A tryptophan on a helix, with a lysine and a histidine about a turn away, marks this site on a DUF1653 domain-containing protein from Gemmatimonadota. A neighbouring strand and nearby loops complete the surface.

Target sequence: MSSYKIEQKHLAYRGREFHFVSYDGTVANPARHEPATIPTWYLMSAGKRWAVMPHQRGQDEAEVDRLLTQWLEKHVFA

The binder is a 114-residue nanobody, which starts as: QVQLQESGGGLVQAGGSLRLSCAASGSLSSDYAMGWYRQAPGKQREFVAISGSTYTLYAGSVKGRFTISRDNAKNTVYLQMNSLEPEDTAVYYCNVLSGRYGYWGQGTQVTVSA

The two are predicted to dock like this:
Amino acid sequence: MSSYKIEQKHLAYRGREFHFVSYDGTVANPARHEPATIPTWYLMSAGKRWAVMPHQRGQDEAEVDRLLTQWLEKHVFA
Amino acid sequence: QVQLQESGGGLVQAGGSLRLSCAASGSLSSDYAMGWYRQAPGKQREFVAISGSTYTLYAGSVKGRFTISRDNAKNTVYLQMNSLEPEDTAVYYCNVLSGRYGYWGQGTQVTVSA
């Protein structure tokens, strides 16, 4: 059930600011009917989170920024 | 509300190839990512590959040997696994990221013998 925040980013894009958070994964818990989760970047908006892509340790920061920006272009602006 | 069905696992000798398939059904968002994770006995589930509309990503350990592809008309993802090594032995799980949710298949066993 619980996930730990790994890191966060605030990205400005096309005149708006976006807040992304990555959470660590958790193992499955069959006794609580909880499936395994994976480390994932989320867009945080309006009290909700939207899954974007896997979080990978050691990934280049500029590459992460580019991928998050491309996701924003398609899912928020397109 | 999303159901995933994996297939294509099996036993193969080192250096061989396998192709995994995963078909998704149910209530998918208009834009979703599909991919593969794997879990070897006694280890945590690890990322293998994922295909989204704006990205395709691989774990470093499989880059160059595995190729992910999609058939969006069938909501199906494929993992072509070449140059398999014993260290690739694991249960491979299909994963979908759709809207605010992640979904998992039941897994398919891949065993690579020396």

All structures and binding effects described here are computed, not measured. Numbering is sequential along each chain and follows no antibody scheme.

At the start, the binder's D31 in CDR1 and S53 and T54 in CDR2 meet the target helix around K74 and H75. Binder I50 and Y55, with L97 and R100 in CDR3, lie along the target strand from K48 to P54, while framework residues reach the loops.

## Mutant 1: D31Q, L97M, R100S

With D31Q, L97M and R100S introduced, the binder's predicted affinity falls. The substitutions remove D31's salt bridge to target K74, alter the leucine resting on target A51, and shorten the arginine lying against target K48 and W50. The mutant cannot be placed reliably, and no single change can be blamed.

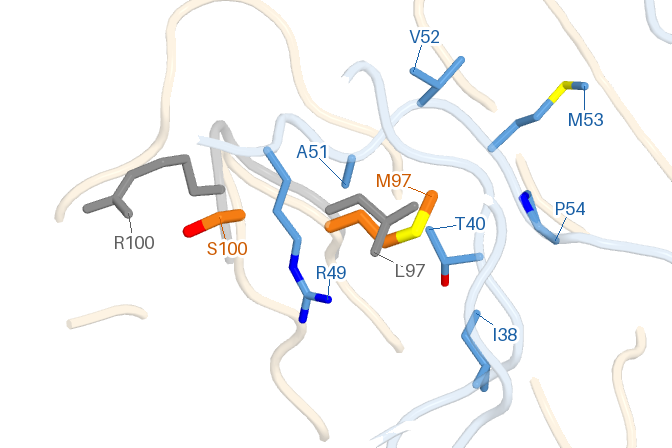
L97M and R100S near target R49, A51 and M53, with old side chains gray, new ones orange and target residues blue. Here and below, any dashes link polar atoms that lie close in one sampled model; some don't hold up in repeat predictions, and the text doesn't count them.

## Mutant 2: A33Q

If the starting binder is given A33Q, it is predicted to bind worse. A33 in CDR1 has no lasting contact with the target, and the glutamine version yields no trustworthy pose, so contacts do not explain the loss.

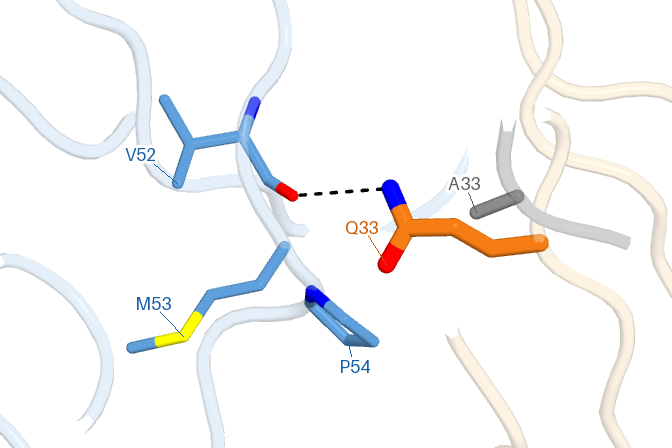
A33Q beside target V52, M53 and P54.

## Mutant 3: G52D, T54A, Y55F

Carrying G52D, T54A and Y55F in CDR2, the binder is predicted to bind far more readily. D52 hydrogen-bonds to target H75, where glycine had no steady partner. A54 stays against target K74 and adds packing and a backbone hydrogen bond with Q70. F55 gives up tyrosine's hydrogen bond to the target V52 backbone and settles among M53, L67 and W71, a nonpolar patch that plausibly suits a ring without a hydroxyl.

Binder L57 also reaches target L67, while binder D31 and S53 lose their polar links to target K74. The three substitutions share the credit and are carried forward as the best design so far.

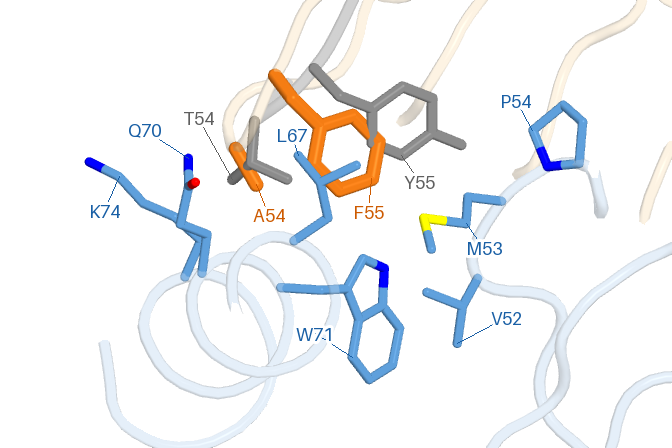
Y55F and T54A among target M53, L67, Q70, W71 and K74.

## Mutant 4: I50R, F55G, Y58N

Together, I50R, F55G and Y58N seem to hurt modelled binding badly. Glycine removes the ring from target M53, L67 and W71, and arginine puts a charge where I50 rests on target P54. Either could be costly, whereas Y58 only grazes target Q56. No dependable pose emerges.

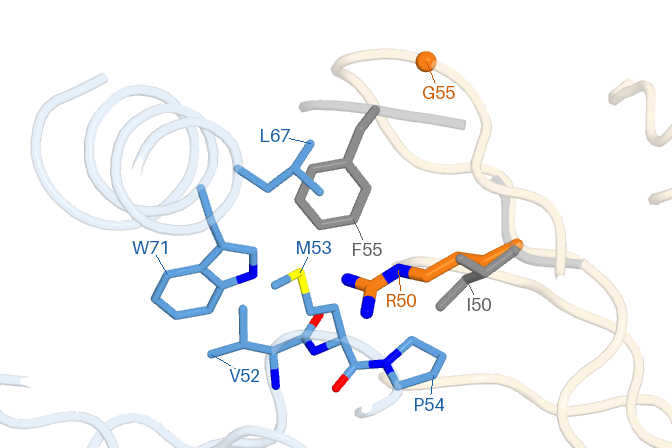
F55G and I50R, laid onto the earlier pose, by target M53, P54, L67 and W71.

## Mutant 5: L57P, L97V, R100E

For L57P, L97V and R100E, the direction of predicted binding is steeply downward, and the pose changes. P57 keeps target L67 but trades M53 for Q70, while V97 touches target M53 as well as A51. E100 leaves target K48 and W50 for a backbone hydrogen bond to Y42. Although R100 sits near the like charge of K48, reversing its charge produces no salt bridge in this combination.

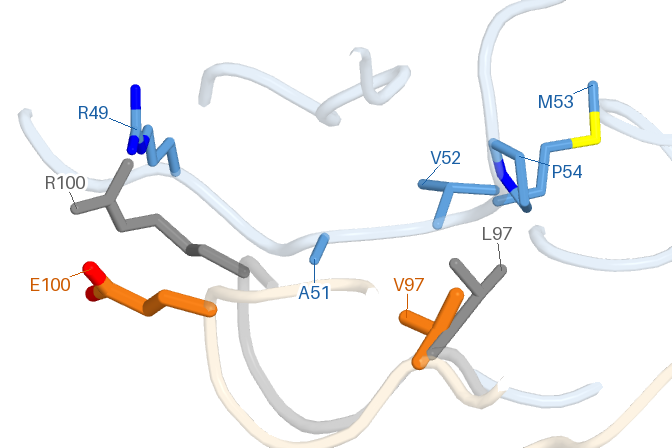
R100E and L97V by target R49, A51 and M53, with the old binder laid onto the new pose.

## Mutant 6: S53Y, A54T, F55M

The expected effect of S53Y, A54T and F55M on affinity is strongly detrimental. Positions 53 and 54 grow beside target K74, and a flexible chain replaces the flat ring against target M53, L67 and W71. Crowding and poorer packing are plausible causes, but there is no reliable pose to confirm them.

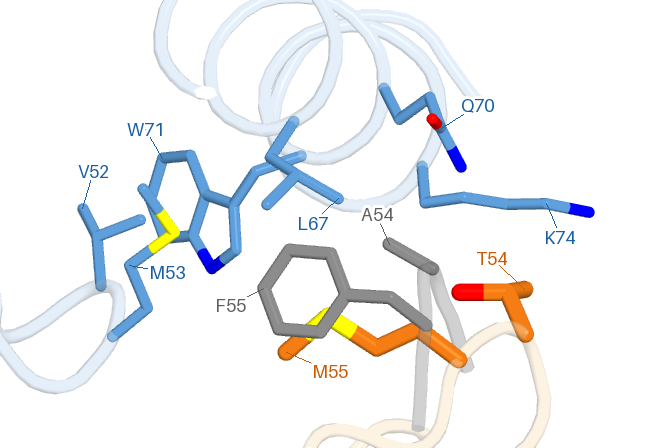
F55M and A54T, laid onto the earlier pose, near target M53, L67, W71 and K74.

## Mutant 7: D52G, A54T, F55W

With D52G, A54T and F55W introduced, computed affinity falls sharply. The two reversions lose the hydrogen bonds to target H75 and Q70. The binder sits differently, with W55 against target V52, W71 and H75, so the larger ring may not fit where phenylalanine does.

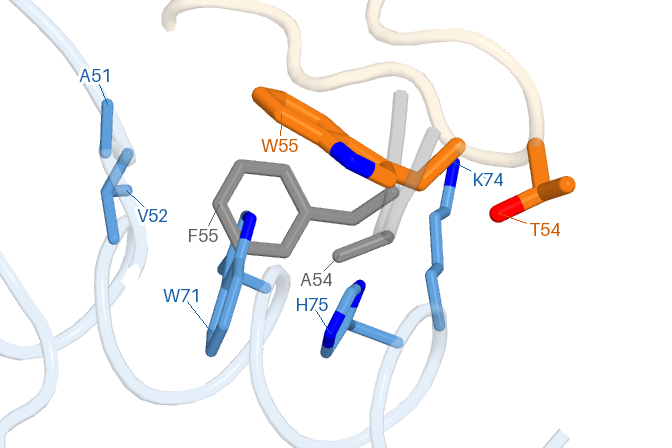
F55W and A54T by target V52, W71 and H75, with the old binder laid onto the new pose.

## Mutant 8: S53I

Given S53I, the binder is expected to bind better. Serine only brushes target K74 and H75, whereas isoleucine packs against both, and binder D31 regains its packing on H75. The likely reason is that lysine's hydrocarbon stem and histidine's ring offer surfaces that a nonpolar side chain can cover. S53I joins the best design so far.

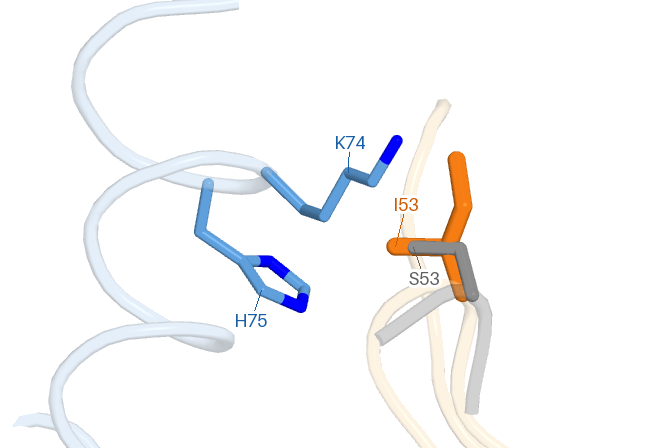
S53I beside target K74 and H75.

## Mutant 9: D52H, L97R

Bearing D52H and L97R, the binder is predicted to bind much less readily, and its placement is uncertain. Histidine replaces the carboxylate bonded to target H75, and a long, charged arginine replaces the leucine on target A51. Either may spoil a good chemical match.

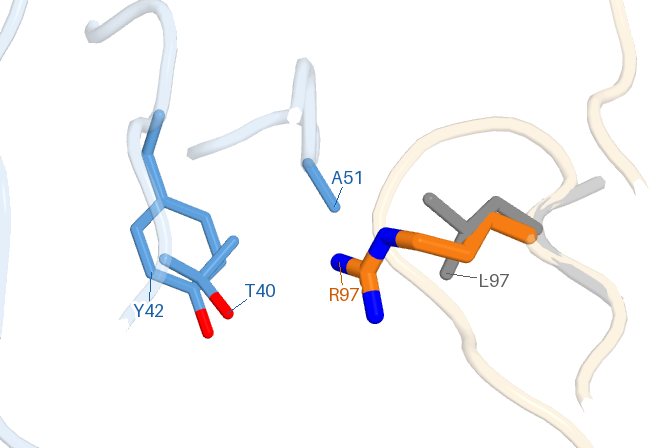
L97R, laid onto the earlier pose, near target T40, Y42 and A51.

## Mutant 10: F55L, L57F, R100Q

The combination of F55L, L57F and R100Q appears to damage modelled binding severely. Both residues covering target M53 and L67 change shape, and the arginine on target K48 and W50 is gone. No convincing pose results, which suggests that a ring at 57 does not make up for one lost at 55.

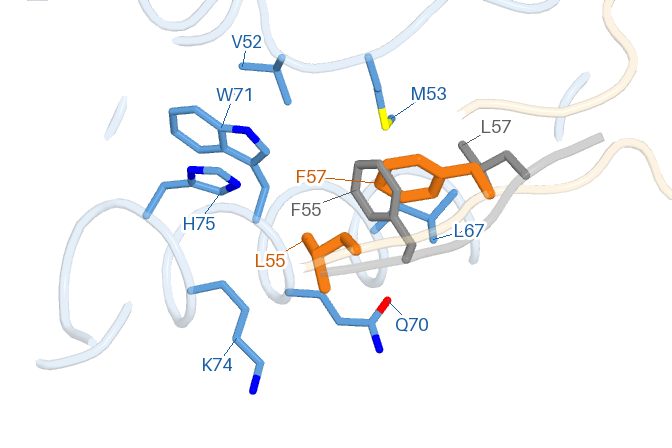
F55L and L57F near target M53, L67 and W71.

## Mutant 11: A54V, F55W, Y58S

Under A54V, F55W and Y58S, predicted binding heads sharply downward. Valine adds bulk where alanine lies against target Q70, W71 and K74, tryptophan enlarges the adjacent ring, and serine replaces a tyrosine that skims target Q56. Overfilling against the helix is a reasonable guess, though the mutant has no settled pose.

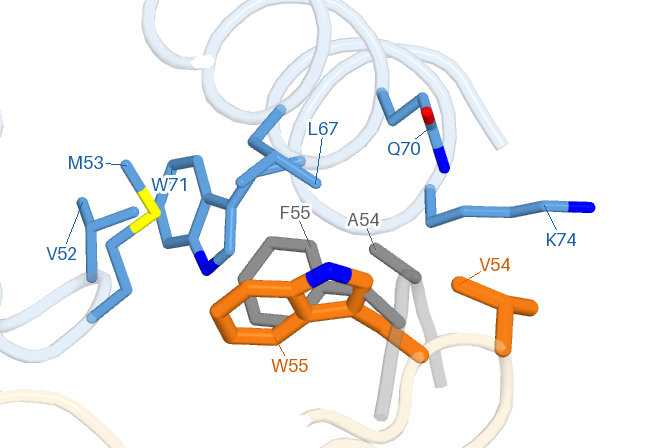
F55W and A54V, laid onto the earlier pose, by target M53, L67, Q70 and W71.

## Mutant 12: F55L

The computed effect of F55L alone on affinity is highly detrimental, and the binder can no longer be placed with confidence. Leucine is also nonpolar, so the patch of target M53, L67 and W71 seems to need phenylalanine's size and flat face. Losing that fit could be enough to explain the other mutants that replace F55.

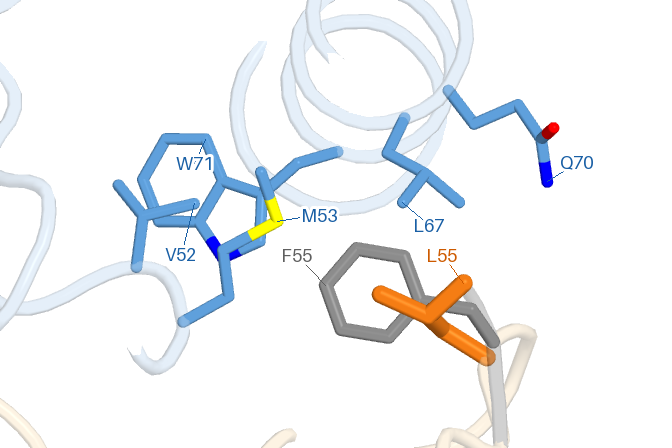
F55L, laid onto the earlier pose, among target M53, L67 and W71.

## Mutant 13: A33Q, G99K

With A33Q and G99K introduced, predicted affinity rises. Q33 hydrogen-bonds to the backbone of target V52, which alanine's side chain cannot do, and binder I50 shifts from target P54 to M53. K99 in CDR3, like the glycine before it, hardly touches target W50.

A33Q alone was unfavourable in the starting design, where binder Y55 already bonded to the V52 backbone. Y55F may have freed that partner, though G99K could also account for the gain. Both new substitutions enter the best design so far.

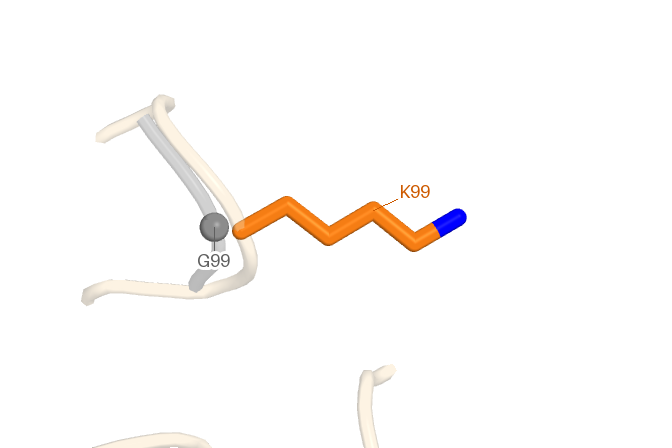
G99K, with no target residue close enough to be drawn.

## Mutant 14: L57F

If the binder is given L57F, it is expected to bind far worse. Phenylalanine keeps leucine's contacts with target M53 and L67 and adds P54, Q56 and Q59. The contacts alone do not explain the loss, but the ring may strain the packing around neighbouring binder F55.

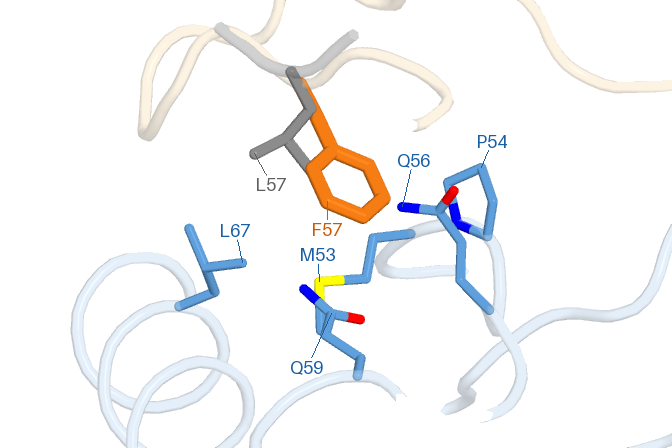
L57F among target M53, P54, Q56, Q59 and L67.

## Mutant 15: L57I

Carrying L57I, the binder is predicted to bind less readily. Isoleucine touches the same target residues, M53 and L67, so the cost probably comes from branching closer to the backbone. Position 57 appears sensitive to shape, and leucine stays.

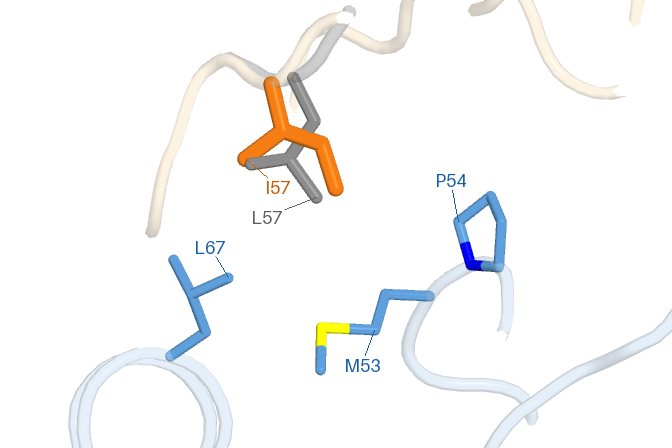
L57I beside target M53, P54 and L67.

## Mutant 16: I53T, Y58S, R100Q

Taken together, I53T, Y58S and R100Q seem to hurt computed binding greatly. T53 loses the packing on target K74 and H75, and S58 merely grazes target R66 in an altered pose. Q100 leaves target K48 and W50 and hydrogen-bonds to Y42 and R49, which apparently does not compensate.

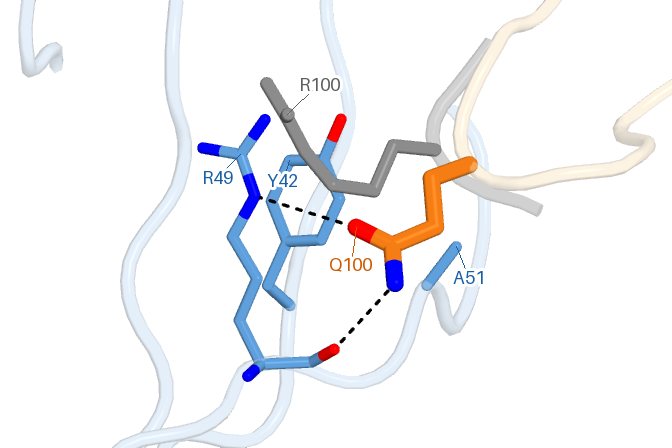
R100Q near target Y42, R49 and A51, with the old binder laid onto the new pose.

## Mutant 17: D31Q, A54S

For D31Q and A54S, predicted binding moves a long way down. Q31 loses aspartate's hydrogen bond to target H75. S54 lies against target W71 and K74 but lacks the backbone hydrogen bond to Q70. Binder L97 also comes off target A51, hinting that small changes at the helix carry across the interface.

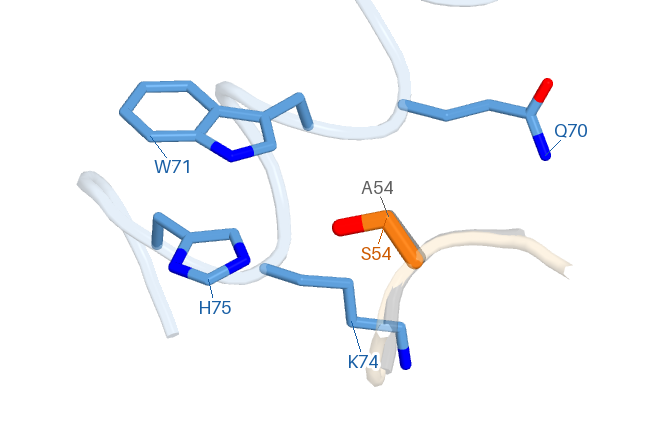
A54S beside target Q70, W71, K74 and H75.

## Mutant 18: D52S, A54W, R100I

The expected effect of D52S, A54W and R100I on affinity is severely detrimental, with no credible pose. Tryptophan probably cannot fit alanine's place against target Q70 and K74, but the mutant also loses the aspartate bonded to target H75 and the arginine on target K48 and W50.

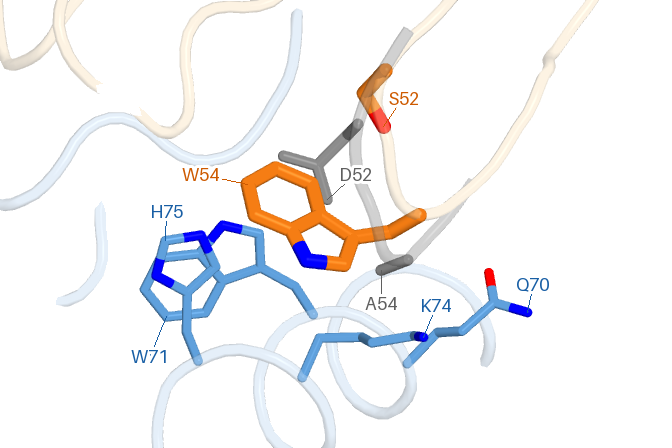
A54W and D52S by target Q70, W71, K74 and H75.

## Mutant 19: D52S, I53V, Y58S

With D52S, I53V and Y58S introduced, modelled affinity drops steeply. S52 scarcely reaches target H75, V53 keeps H75 but loses K74, and position 58 remains marginal at target Q56. Binder I50 regains target P54, but the hydrogen bonds from Q33 to target V52 and from A54 to target Q70 disappear. Shortening these CDR2 side chains seems to loosen their neighbours too.

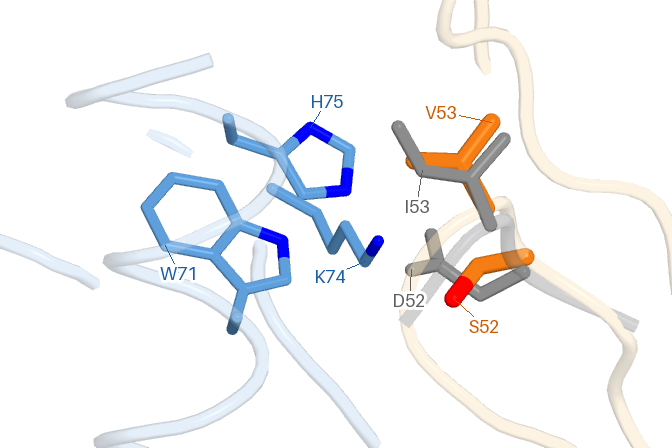
I53V and D52S near target W71, K74 and H75.

## What the target favours

The best design overall is mutant 13, which carries A33Q, G52D, S53I, T54A, Y55F and G99K. It is predicted to bind far better than the start, through a confidently modelled interface.

Final sequence: QVQLQESGGGLVQAGGSLRLSCAASGSLSSDYQMGWYRQAPGKQREFVAISDIAFTLYAGSVKGRFTISRDNAKNTVYLQMNSLEPEDTAVYYCNVLSKRYGYWGQGTQVTVSA

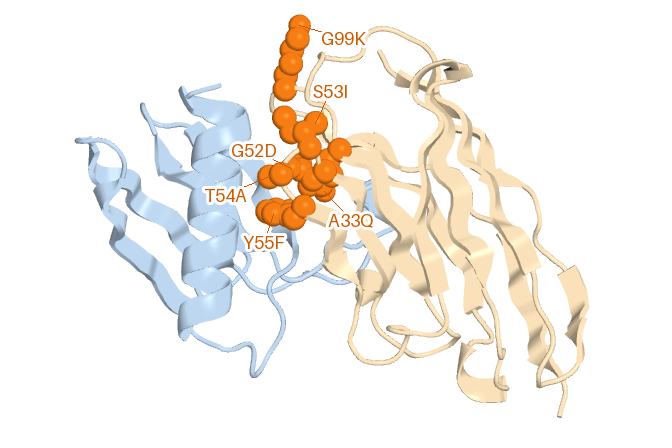
The whole final complex, with the target pale blue, the binder pale orange and side chains that differ from the start as orange spheres.

The predictions favour a closely fitted nonpolar core in CDR2, with phenylalanine at 55 against target M53, L67 and W71, and leucine at 57 beside it. Along the helix, they favour isoleucine at 53 over target K74 and H75. Aspartates at 31 and 52 bonded to target H75, and a small alanine at 54 whose backbone reaches target Q70, also look preferable, though that evidence comes from combined substitutions.

Along the target strand, the favoured design places binder Q33 at the V52 backbone, I50 on M53, L97 on A51, and R100 across K48 and W50. Its framework residues Y37, R45, F47 and W104 add packing, mostly on the loops, and remain untested.

The predictions argue against replacing F55 or L57, even with similar nonpolar residues. Less directly, they discourage enlarging A54, shortening D52 or I53, and removing R100 just because a target lysine is nearby. At this site, exact shape appears to count for more than extra contacts.